Q: The target is a putative RNA-binding protein of the YhbY family, from Bacillota, and the binder is a nanobody of 121 residues. Both are numbered sequentially from the first residue shown.
Target sequence: MLTNKQKKYLRSEAHSLNPIFQIGKDGTSTKQINSINDALKVKELIKVKLLGTCPQSINEVSIDICSKTRAEVVHIIGHTIILYKQSEKRIYKLP
Starting nanobody: QVQLVESGGGLVQAGGSLRLSCAASGFTSSKVFYWWYRQAPGKEREWVAAIYLLFGDTWYADSVKGRFTISRDNAKNTVYLQMNSLKPEDTAVYYCNVAVEPRSGSWSEYWGQGTQVTVSA

Folding the sequences together gives this model.
């Protein structure tokens, strides 16, 4: 579980990242969640954007992704979720 | 060992088209991400497009949606970025970033050397 200090650090690191996933009309499908989980193993820190066609709320999307991937929410801003999951590469050095 | 070769950059007039290629070899796996990034002089590198070969899904940055298309040729282990309706703002060095899981639970990430795209007004 991330501390507030760790979330502040990761939020700062995420500032320059682009959302590399978009959740559209099909919502958090099994394929989409598996793709997100695999990307977390590579990048550890990613942004996911909800499109206007998404039938789920941002909180519903966040819960579904996190429960199934064991990622943690760093921050939610607008229609974008910042997700973190530590990988064996330890790319980000958490304070 | 994984090898990554980008090609297809060049000089083009605004409104023109280019097709970038990212040829990757030295692995066997369907769990492969390809990301295209670009970096203009004096700017931070920005993500452009992606494909995950396992499921075939593609994603695009808002700035390129409708103009750029990512595709693949599995027989050649090559991913293409078709860039249409090019604008001077698309001028940048374009980088292919490849991540592969050749064995379960272990991901390796590689970056190409970059290919210059220049769009003149």
């Amino acid at each position: 579980m991330l501390t507030n200090k760790q979330k502040k650090y990761l939020r700062s690191e995420a500032h320059s990242l682009n959302p590399i996933f978009q959740i559209g009309k099909d919502g958090t499908s099994t394929k989409q969640i598996n793709s997100i989980n695999d990307a977390l193993k590579v990048k550890e820190l990613i942004k996911v954007k909800l499109l206007g066609t998404c039938p789920q709320s941002i909180n519903e999307v966040s819960i579904d992704i996190c429960s199934k991937t064991r990622a943690e929410v760093v921050h939610i801003i607008g229609h974008t979720i910042i997700l973190y999951k530590q990988s064996e590469k330890r790319i980000y050095k958490l304070p | 060992q994984v090898q990554l070769v980008e090609s297809g950059g060049g000089l083009v007039q605004a409104g023109g088209s280019l097709r970038l290629s990212c040829a990757a070899s030295g692995f066997t796996s369907s769990k492969v991400f390809y990301w295209w990034y670009r970096q203009a002089p004096g700017k931070e590198r920005e993500w452009v497009a992606a494909i995950y070969l396992l499921f075939g899904d593609t994603w695009y940055a808002d700035s390129v949606k409708g103009r750029f298309t990512i595709s693949r040729d599995n027989a050649k282990n090559t991913v293409y970025l078709q860039m249409n309706s090019l604008k001077p703002e698309d001028t940048a060095v374009y980088y292919c970033n490849v991540a592969v899981e050749p064995r379960s639970g272990s991901w390796s990430e590689y970056w190409g050397q970059g290919t210059q795209v220049t769009v003149s007004a």
Where does the nanobody sit, and what does the target offer it there?

A: It sits on a helical stretch of the target running from K31 to K43, with F21, Q22 and K49 on neighboring strands and N18, P19 and I20 in a loop. The surface is mixed. Several lysines give it positive charge, D38 is a lone acid among them, and I20, F21, A39 and V42 are greasy. The starting nanobody meets it with many aromatic side chains, plus two salt bridges: binder D62 with target K49, and binder E109 with target K43. All of this is computed: the structures and every verdict on binding below are predictions, not measurements.

Q: Start with D57E, in CDR2. Following that substitution, how does the binder compare with the starting design in its binding to the target?

A: It is predicted to bind better. D57 only grazes the target's Q32 and S35, whereas E57 lies against K31 and hydrogen-bonds to S35. The charge is the same but the side chain is longer, which probably lets the acid reach a partner and sit near a lysine. E57 is carried forward.

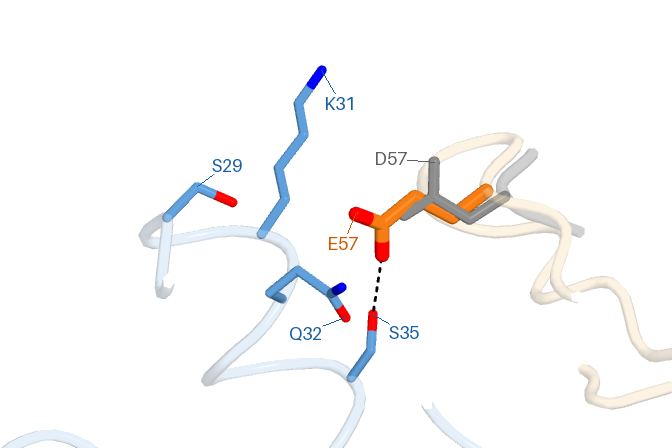
Close-up of D57E, with the old side chain in gray, the new one in orange and the target's S29, K31, Q32 and S35 in blue. Each close-up shows one of several predicted models, with close polar atoms joined by dashes; some don't hold up in repeat predictions, and the text doesn't count them.

Q: Next, E101G in CDR3. Is this mutant worse at binding than the best design so far?

A: No, the two are predicted to be comparable. Neither E101 nor G101 holds a steady contact with the target, so there is little to lose by removing the side chain. The binder's S106 gains a hydrogen bond to target E88, with no clear benefit. E101 stays.

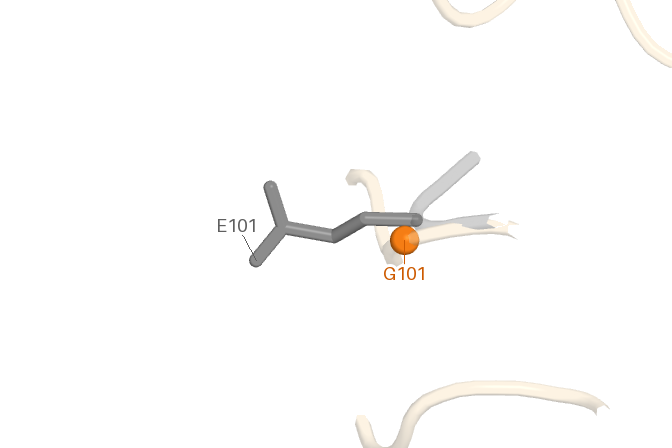
Close-up of E101G, where no target residue is close enough to be drawn.

Q: E109W, also in CDR3. Is the mutant worse at binding the target than the best design so far?

A: Yes, far worse by prediction. E109 forms a salt bridge with the target's K43. W109 packs on V42 instead, and the backbone hydrogen bond from binder W47 to target N18 disappears as well. A likely reason is that a neutral ring cannot replace an acid facing a lysine. E109 is kept.

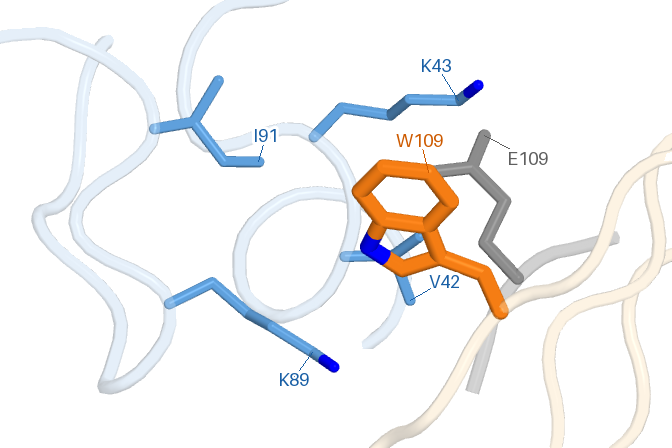
Close-up of E109W with the target's V42, K43, K89 and I91.

Q: Now a double mutant, F55Y + S108E, one substitution in CDR2 and one in CDR3. Would it likely compromise the binder's hold on the target?

A: Unlikely; the predicted hold stays about the same. Y55 keeps F55's packing on the target's K31 and N34 and adds a hydrogen bond to N34. E108, like S108, makes only slight contact with K89. The extra hydrogen bond brings no visible gain here, and the pair cannot show whether one change offsets the other. Neither is carried forward.

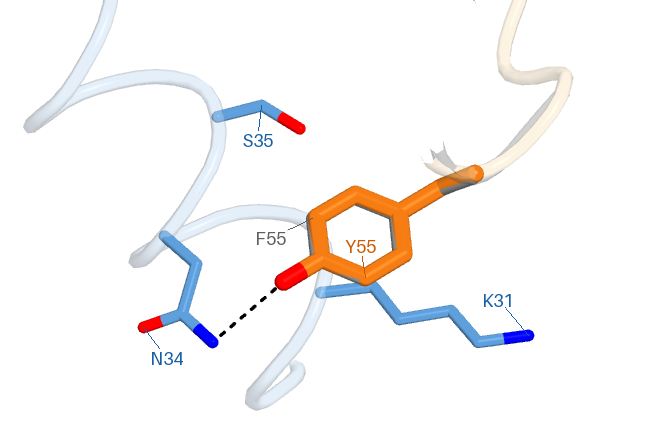
Close-up of F55Y, from the mutant with S108E, beside the target's K31, N34 and S35.

Q: Another pair: F55I + G105S, again CDR2 and CDR3. Can you tell me whether it damages the interface?

A: Yes, binding is predicted to suffer, and by a large margin. I55 still touches the target's K31 but loses N34. E57 loses both its packing on K31 and its hydrogen bond to S35, while S105 gives up G105's faint contact with E88. F33 gains packing on F21, which evidently doesn't compensate. With two substitutions at once, the blame can't yet be assigned, and both are dropped.

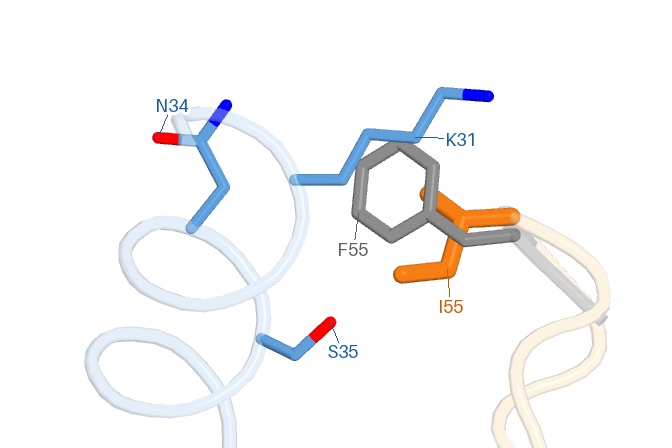
Close-up of F55I, from the mutant with G105S, beside the target's K31, N34 and S35.

Q: F33D, in CDR1. Is it something I'd regret ordering, binding-wise?

A: Probably; binding is predicted to get far worse. F33 packs on the target's D38 and A39. With D33 the model settles on no dependable pose, so its new contacts can't be read. Swapping a greasy ring for a small charged group probably forfeits that packing. F33 stays.

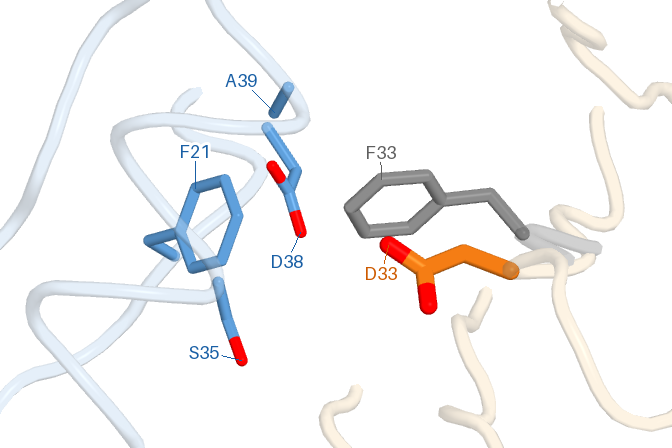
Close-up of F33D, the mutant laid onto the earlier design's pose, with the target's F21, S35, D38 and A39.

Q: Take F55I by itself, then. Following this substitution, how does the binder compare with the best design so far?

A: It is predicted to bind far worse. I55 again keeps K31 and loses N34, and E57 loses its hydrogen bond to S35, though W59 picks up packing on the target's Q22. So this one substitution is enough for a large predicted loss, without G105S. Isoleucine is greasy but lacks a flat ring, which is probably what spans K31 and N34. F55 remains.

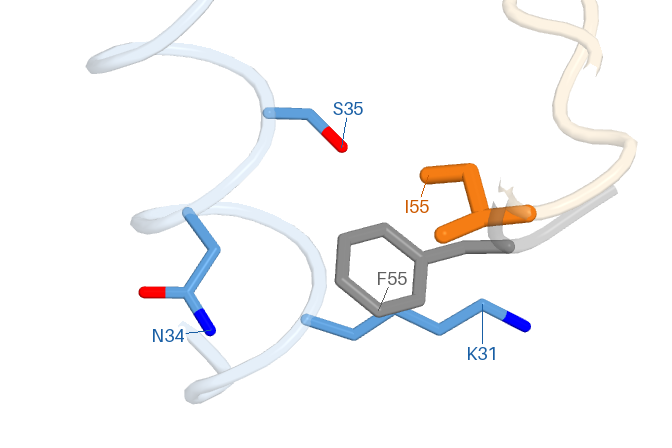
Close-up of F55I alone, beside the target's K31, N34 and S35.

Q: Y52N, in CDR2. Is the mutant worse at binding than the best design so far?

A: Yes, far worse as modelled. Y52 packs on the target's S35 and D38 and hydrogen-bonds to D38. N52 leaves the model without a trustworthy pose. Asparagine is polar, but it has no ring, so the packing probably cannot be recovered. Y52 stays.

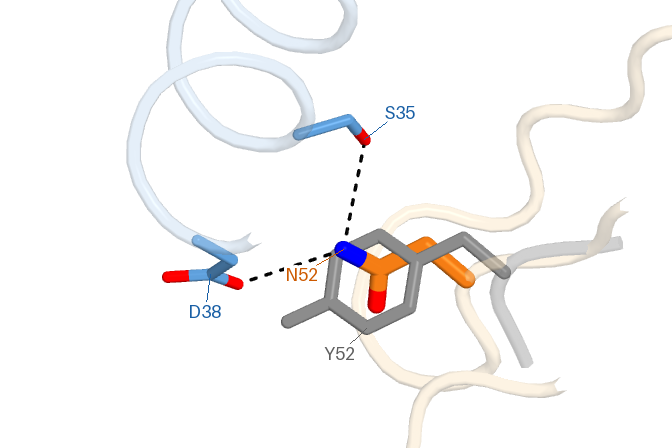
Close-up of Y52N with the target's S35 and D38.

Q: F33R, back in CDR1. Is this mutant worse at binding the target than the best design so far?

A: Yes, it is predicted to be far worse. F33's packing on D38 and A39 is given up, and again no reliable pose emerges. An arginine might be expected to pair with the target's D38, yet it fares no better than the aspartate did in kind: a charge of either sign looks like a poor substitute for the ring. F33 is retained.

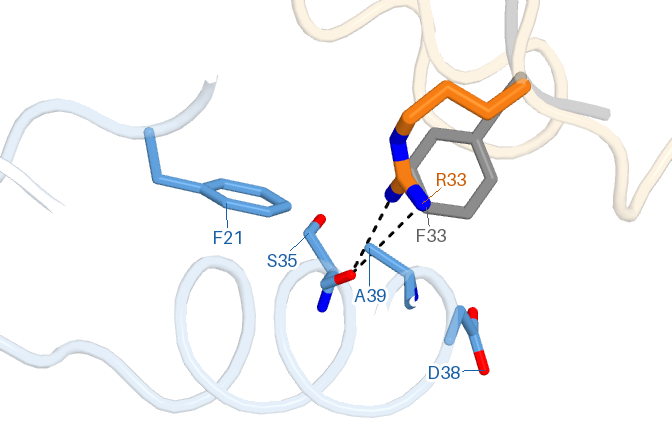
Close-up of F33R with the target's F21, S35, D38 and A39.

Q: Y52H + G105F, in CDR2 and CDR3. Would this pair likely compromise the hold of the binder on the target?

A: Yes, the predicted hold is worse. Oddly, H52 keeps all of Y52's listed contacts: packing on S35 and D38, and the hydrogen bond to D38. F105 finds no steady partner. Elsewhere, E57 loses its hydrogen bond to S35, while F55 gains packing on S35, Y37 a hydrogen bond to K43, and the binder's K31 a salt bridge with target D38. These contacts don't explain the result, and the two changes can't be separated. Neither is kept.

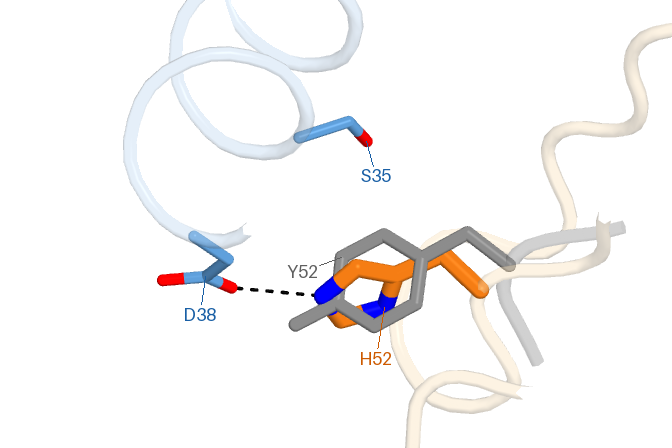
Close-up of Y52H, from the mutant with G105F, beside the target's S35 and D38.

Q: A99G, in CDR3. Can you tell me whether this substitution damages the interface?

A: It doesn't appear to; it is predicted to benefit binding. On paper it loses contacts: A99 packs on the target's V42 while G99 hardly meets it, and W107 loses its backbone hydrogen bond to K89. In return, F33 now packs on F21 and S35 as well as D38 and A39. The smaller residue may give the ring room to settle, though that is only an inference. G99 is carried forward.

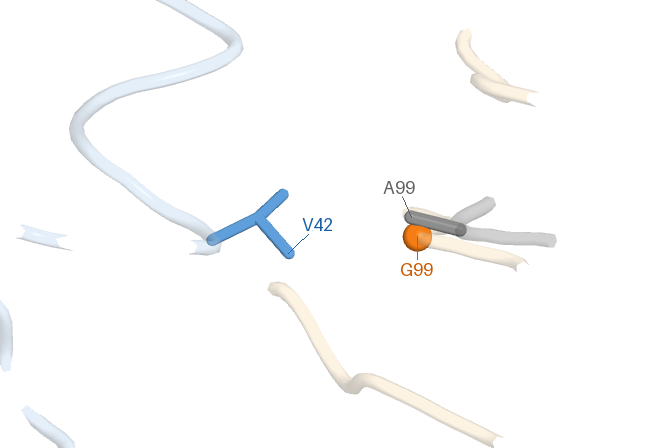
Close-up of A99G with the target's V42.

Q: F55Y + E57M, both in CDR2. Is this pair something I'd regret ordering, binding-wise?

A: No, it is predicted to improve binding. Y55 keeps the packing on the target's K31 and N34 and adds a hydrogen bond to N34. M57 gives up E57's hydrogen bond to S35 but packs on both K31 and Q32, and W59 gains a hydrogen bond to Q32. Methionine's long, greasy side chain probably suits lying along its neighbors. The credit stays shared, since neither change is tested alone on this design. Both are carried forward.

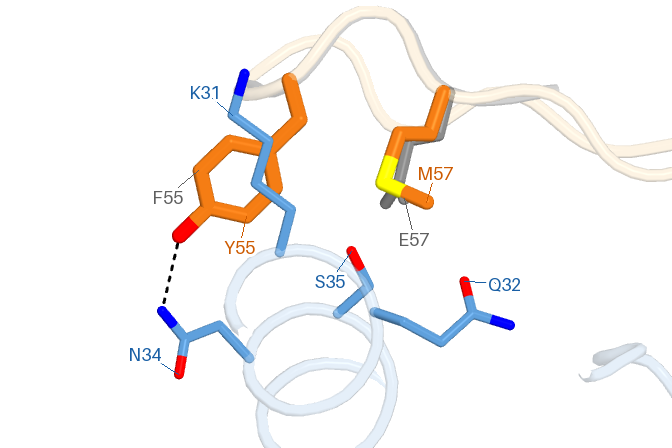
Close-up of F55Y and E57M with the target's K31, Q32, N34 and S35.

Q: F33W, in CDR1. Following this substitution, how does the binder compare with the best design so far?

A: It is predicted to bind far worse. W33 still packs on the target's F21, S35 and A39 but loses D38, and W59 loses its hydrogen bond to Q32. Tryptophan is aromatic too, so the likely problem is its greater bulk. F33 stays.

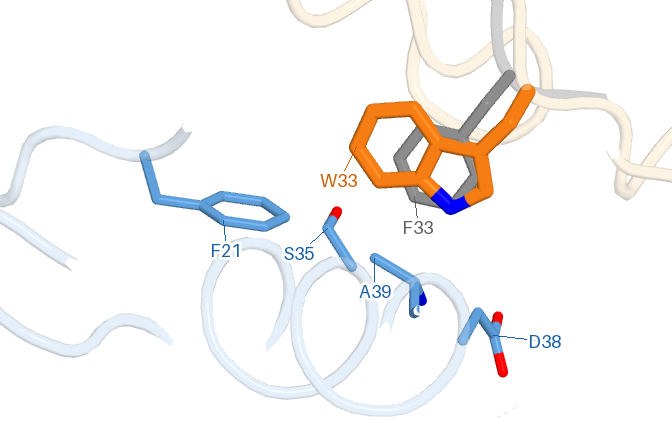
Close-up of F33W with the target's F21, S35, D38 and A39.

Q: W107E, in CDR3. Is the mutant worse at binding than the best design so far?

A: Yes, far worse by prediction. W107 packs on the target's D38, K41 and V42; E107 merely brushes K89. Y37 also loses its hydrogen bond to K43. New packing by W47 on Q22, W59 on Q32 and E101 on K41 doesn't make up for it. Even near lysines, an acid probably can't replace so broad a greasy surface. W107 stays.

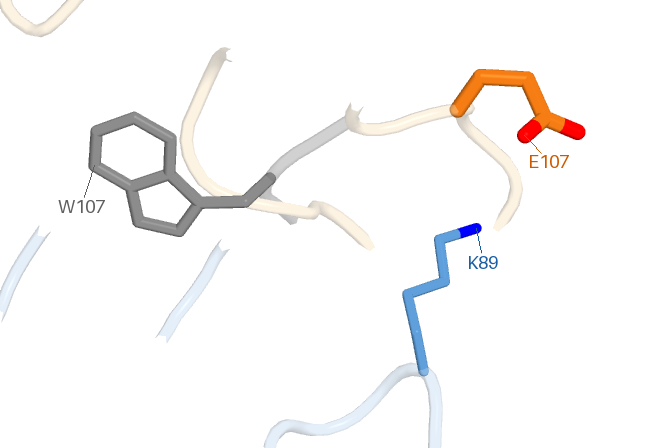
Close-up of W107E, the old binder laid onto the new pose, with the target's K89.

Q: F33V, in CDR1. Is this mutant worse at binding the target than the best design so far?

A: Yes, far worse as computed. F33 packs on F21, S35, D38 and A39; with V33 the model offers no pose worth reading. Valine is greasy but small and ringless, so it probably cannot cover the same ground. F33 is kept.

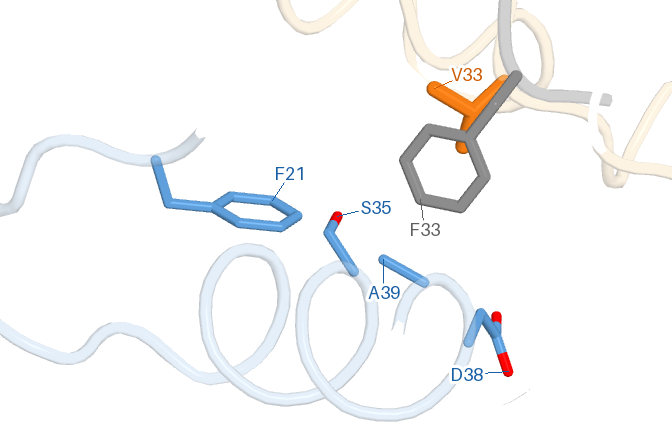
Close-up of F33V, the mutant laid onto the earlier design's pose, with the target's F21, S35, D38 and A39.

Q: Y52L + Y55L, two substitutions in CDR2. Would they likely compromise the hold of the binder on the target?

A: Yes, with a large predicted loss. Y52 packs on S35 and D38 and hydrogen-bonds to D38; Y55 packs on K31 and N34 and hydrogen-bonds to N34. With both leucines, no pose can be relied on. Leucine has neither ring nor hydroxyl, which probably costs packing and hydrogen bonds alike, but the pair doesn't show which position matters more. Both tyrosines stay.

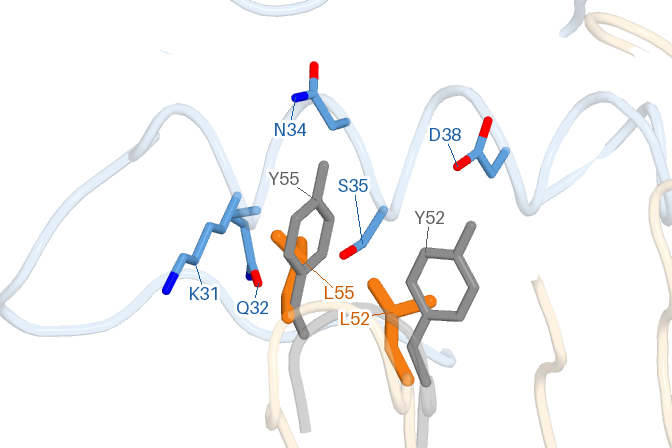
Close-up of Y52L and Y55L, the mutant laid onto the earlier design's pose, with the target's K31, Q32, N34, S35 and D38.

Q: W107H, in CDR3. Can you tell me whether it damages the interface?

A: Yes, binding is predicted to suffer, plainly though not drastically. H107 loses the packing on D38, K41 and V42 and only skims K89, and Y37 loses its hydrogen bond to K43. E101 gains packing on K41 but lies near the like-charged D38, and the binder's K31 comes close to target K41. Histidine's ring is smaller and more polar, probably too little to fill tryptophan's place. W107 stays.

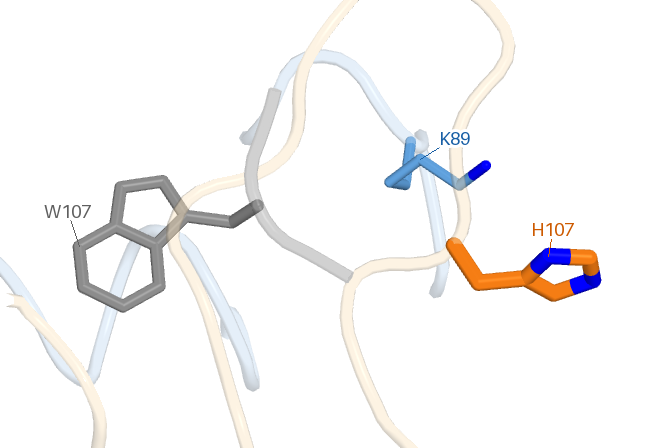
Close-up of W107H, the old binder laid onto the new pose, with the target's K89.

Q: F33L, in CDR1. Is it something I'd regret ordering, binding-wise?

A: Probably; binding is predicted to get far worse. L33 keeps D38 and A39 but loses F21 and S35. Y37's hydrogen bond to K43 and W47's packing on N18 go too. W35 gains packing on A39, W59 gains packing on Q32, and D62 gains a hydrogen bond to Q22, without rescuing it. Leucine's greasiness alone is probably not enough without the flat ring. F33 stays.

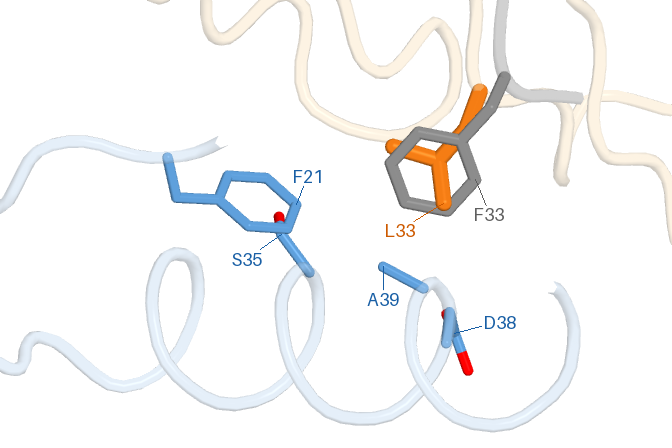
Close-up of F33L with the target's F21, S35, D38 and A39.

Q: Which design comes out on top, then?

A: The one carrying F55Y, A99G and, at position 57, methionine in place of the original aspartate. It is predicted to bind far better than the starting nanobody.
Best design: QVQLVESGGGLVQAGGSLRLSCAASGFTSSKVFYWWYRQAPGKEREWVAAIYLLYGMTWYADSVKGRFTISRDNAKNTVYLQMNSLKPEDTAVYYCNVGVEPRSGSWSEYWGQGTQVTVSA

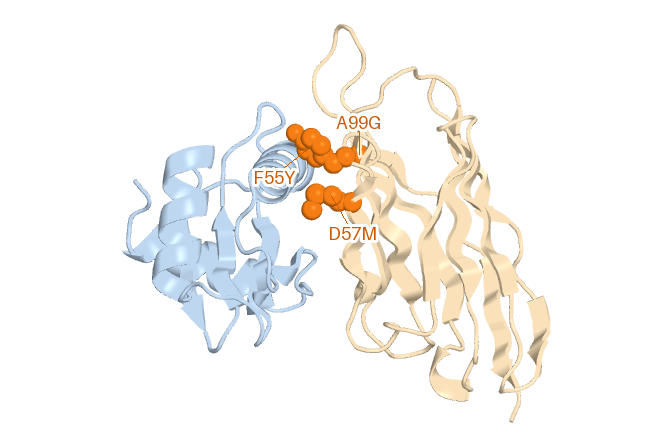
The whole final complex, target in pale blue and binder in pale orange, with the side chains that differ from the start as orange spheres.

Q: What does this target want from a binder?

A: The predictions favor aromatic side chains at a few fixed places, backed by acids facing lysines. Position 33 is the strictest: phenylalanine covers F21, S35, D38 and A39, and aspartate, arginine, valine, leucine and tryptophan are all predicted to be far worse. Position 107 favors tryptophan over D38, K41 and V42; glutamate and histidine both lose that packing.

In CDR2, position 52 favors tyrosine against S35 and D38. Asparagine is far worse alone, while histidine and leucine appear only in losing pairs. Position 55 wants an aromatic ring over K31 and N34: isoleucine alone is far worse, and tyrosine appears in one neutral pair and one improved pair, so its own advantage is unproven. Position 57 favors a longer side chain than aspartate. Glutamate helps by itself; methionine helps alongside Y55.

At 109, keep the acid that pairs with K43, since tryptophan there is far worse. Glycine is favored at 99, even though the contacts explain that only loosely. Position 101 tolerates glycine, so it seems to carry little. D62 with K49, and the contacts of W35, W47 and W59, also belong to the final interface, but no substitution tests them.

What to avoid, on these predictions, is putting charge where a ring packs, or assuming that any greasy residue can stand in for an aromatic one.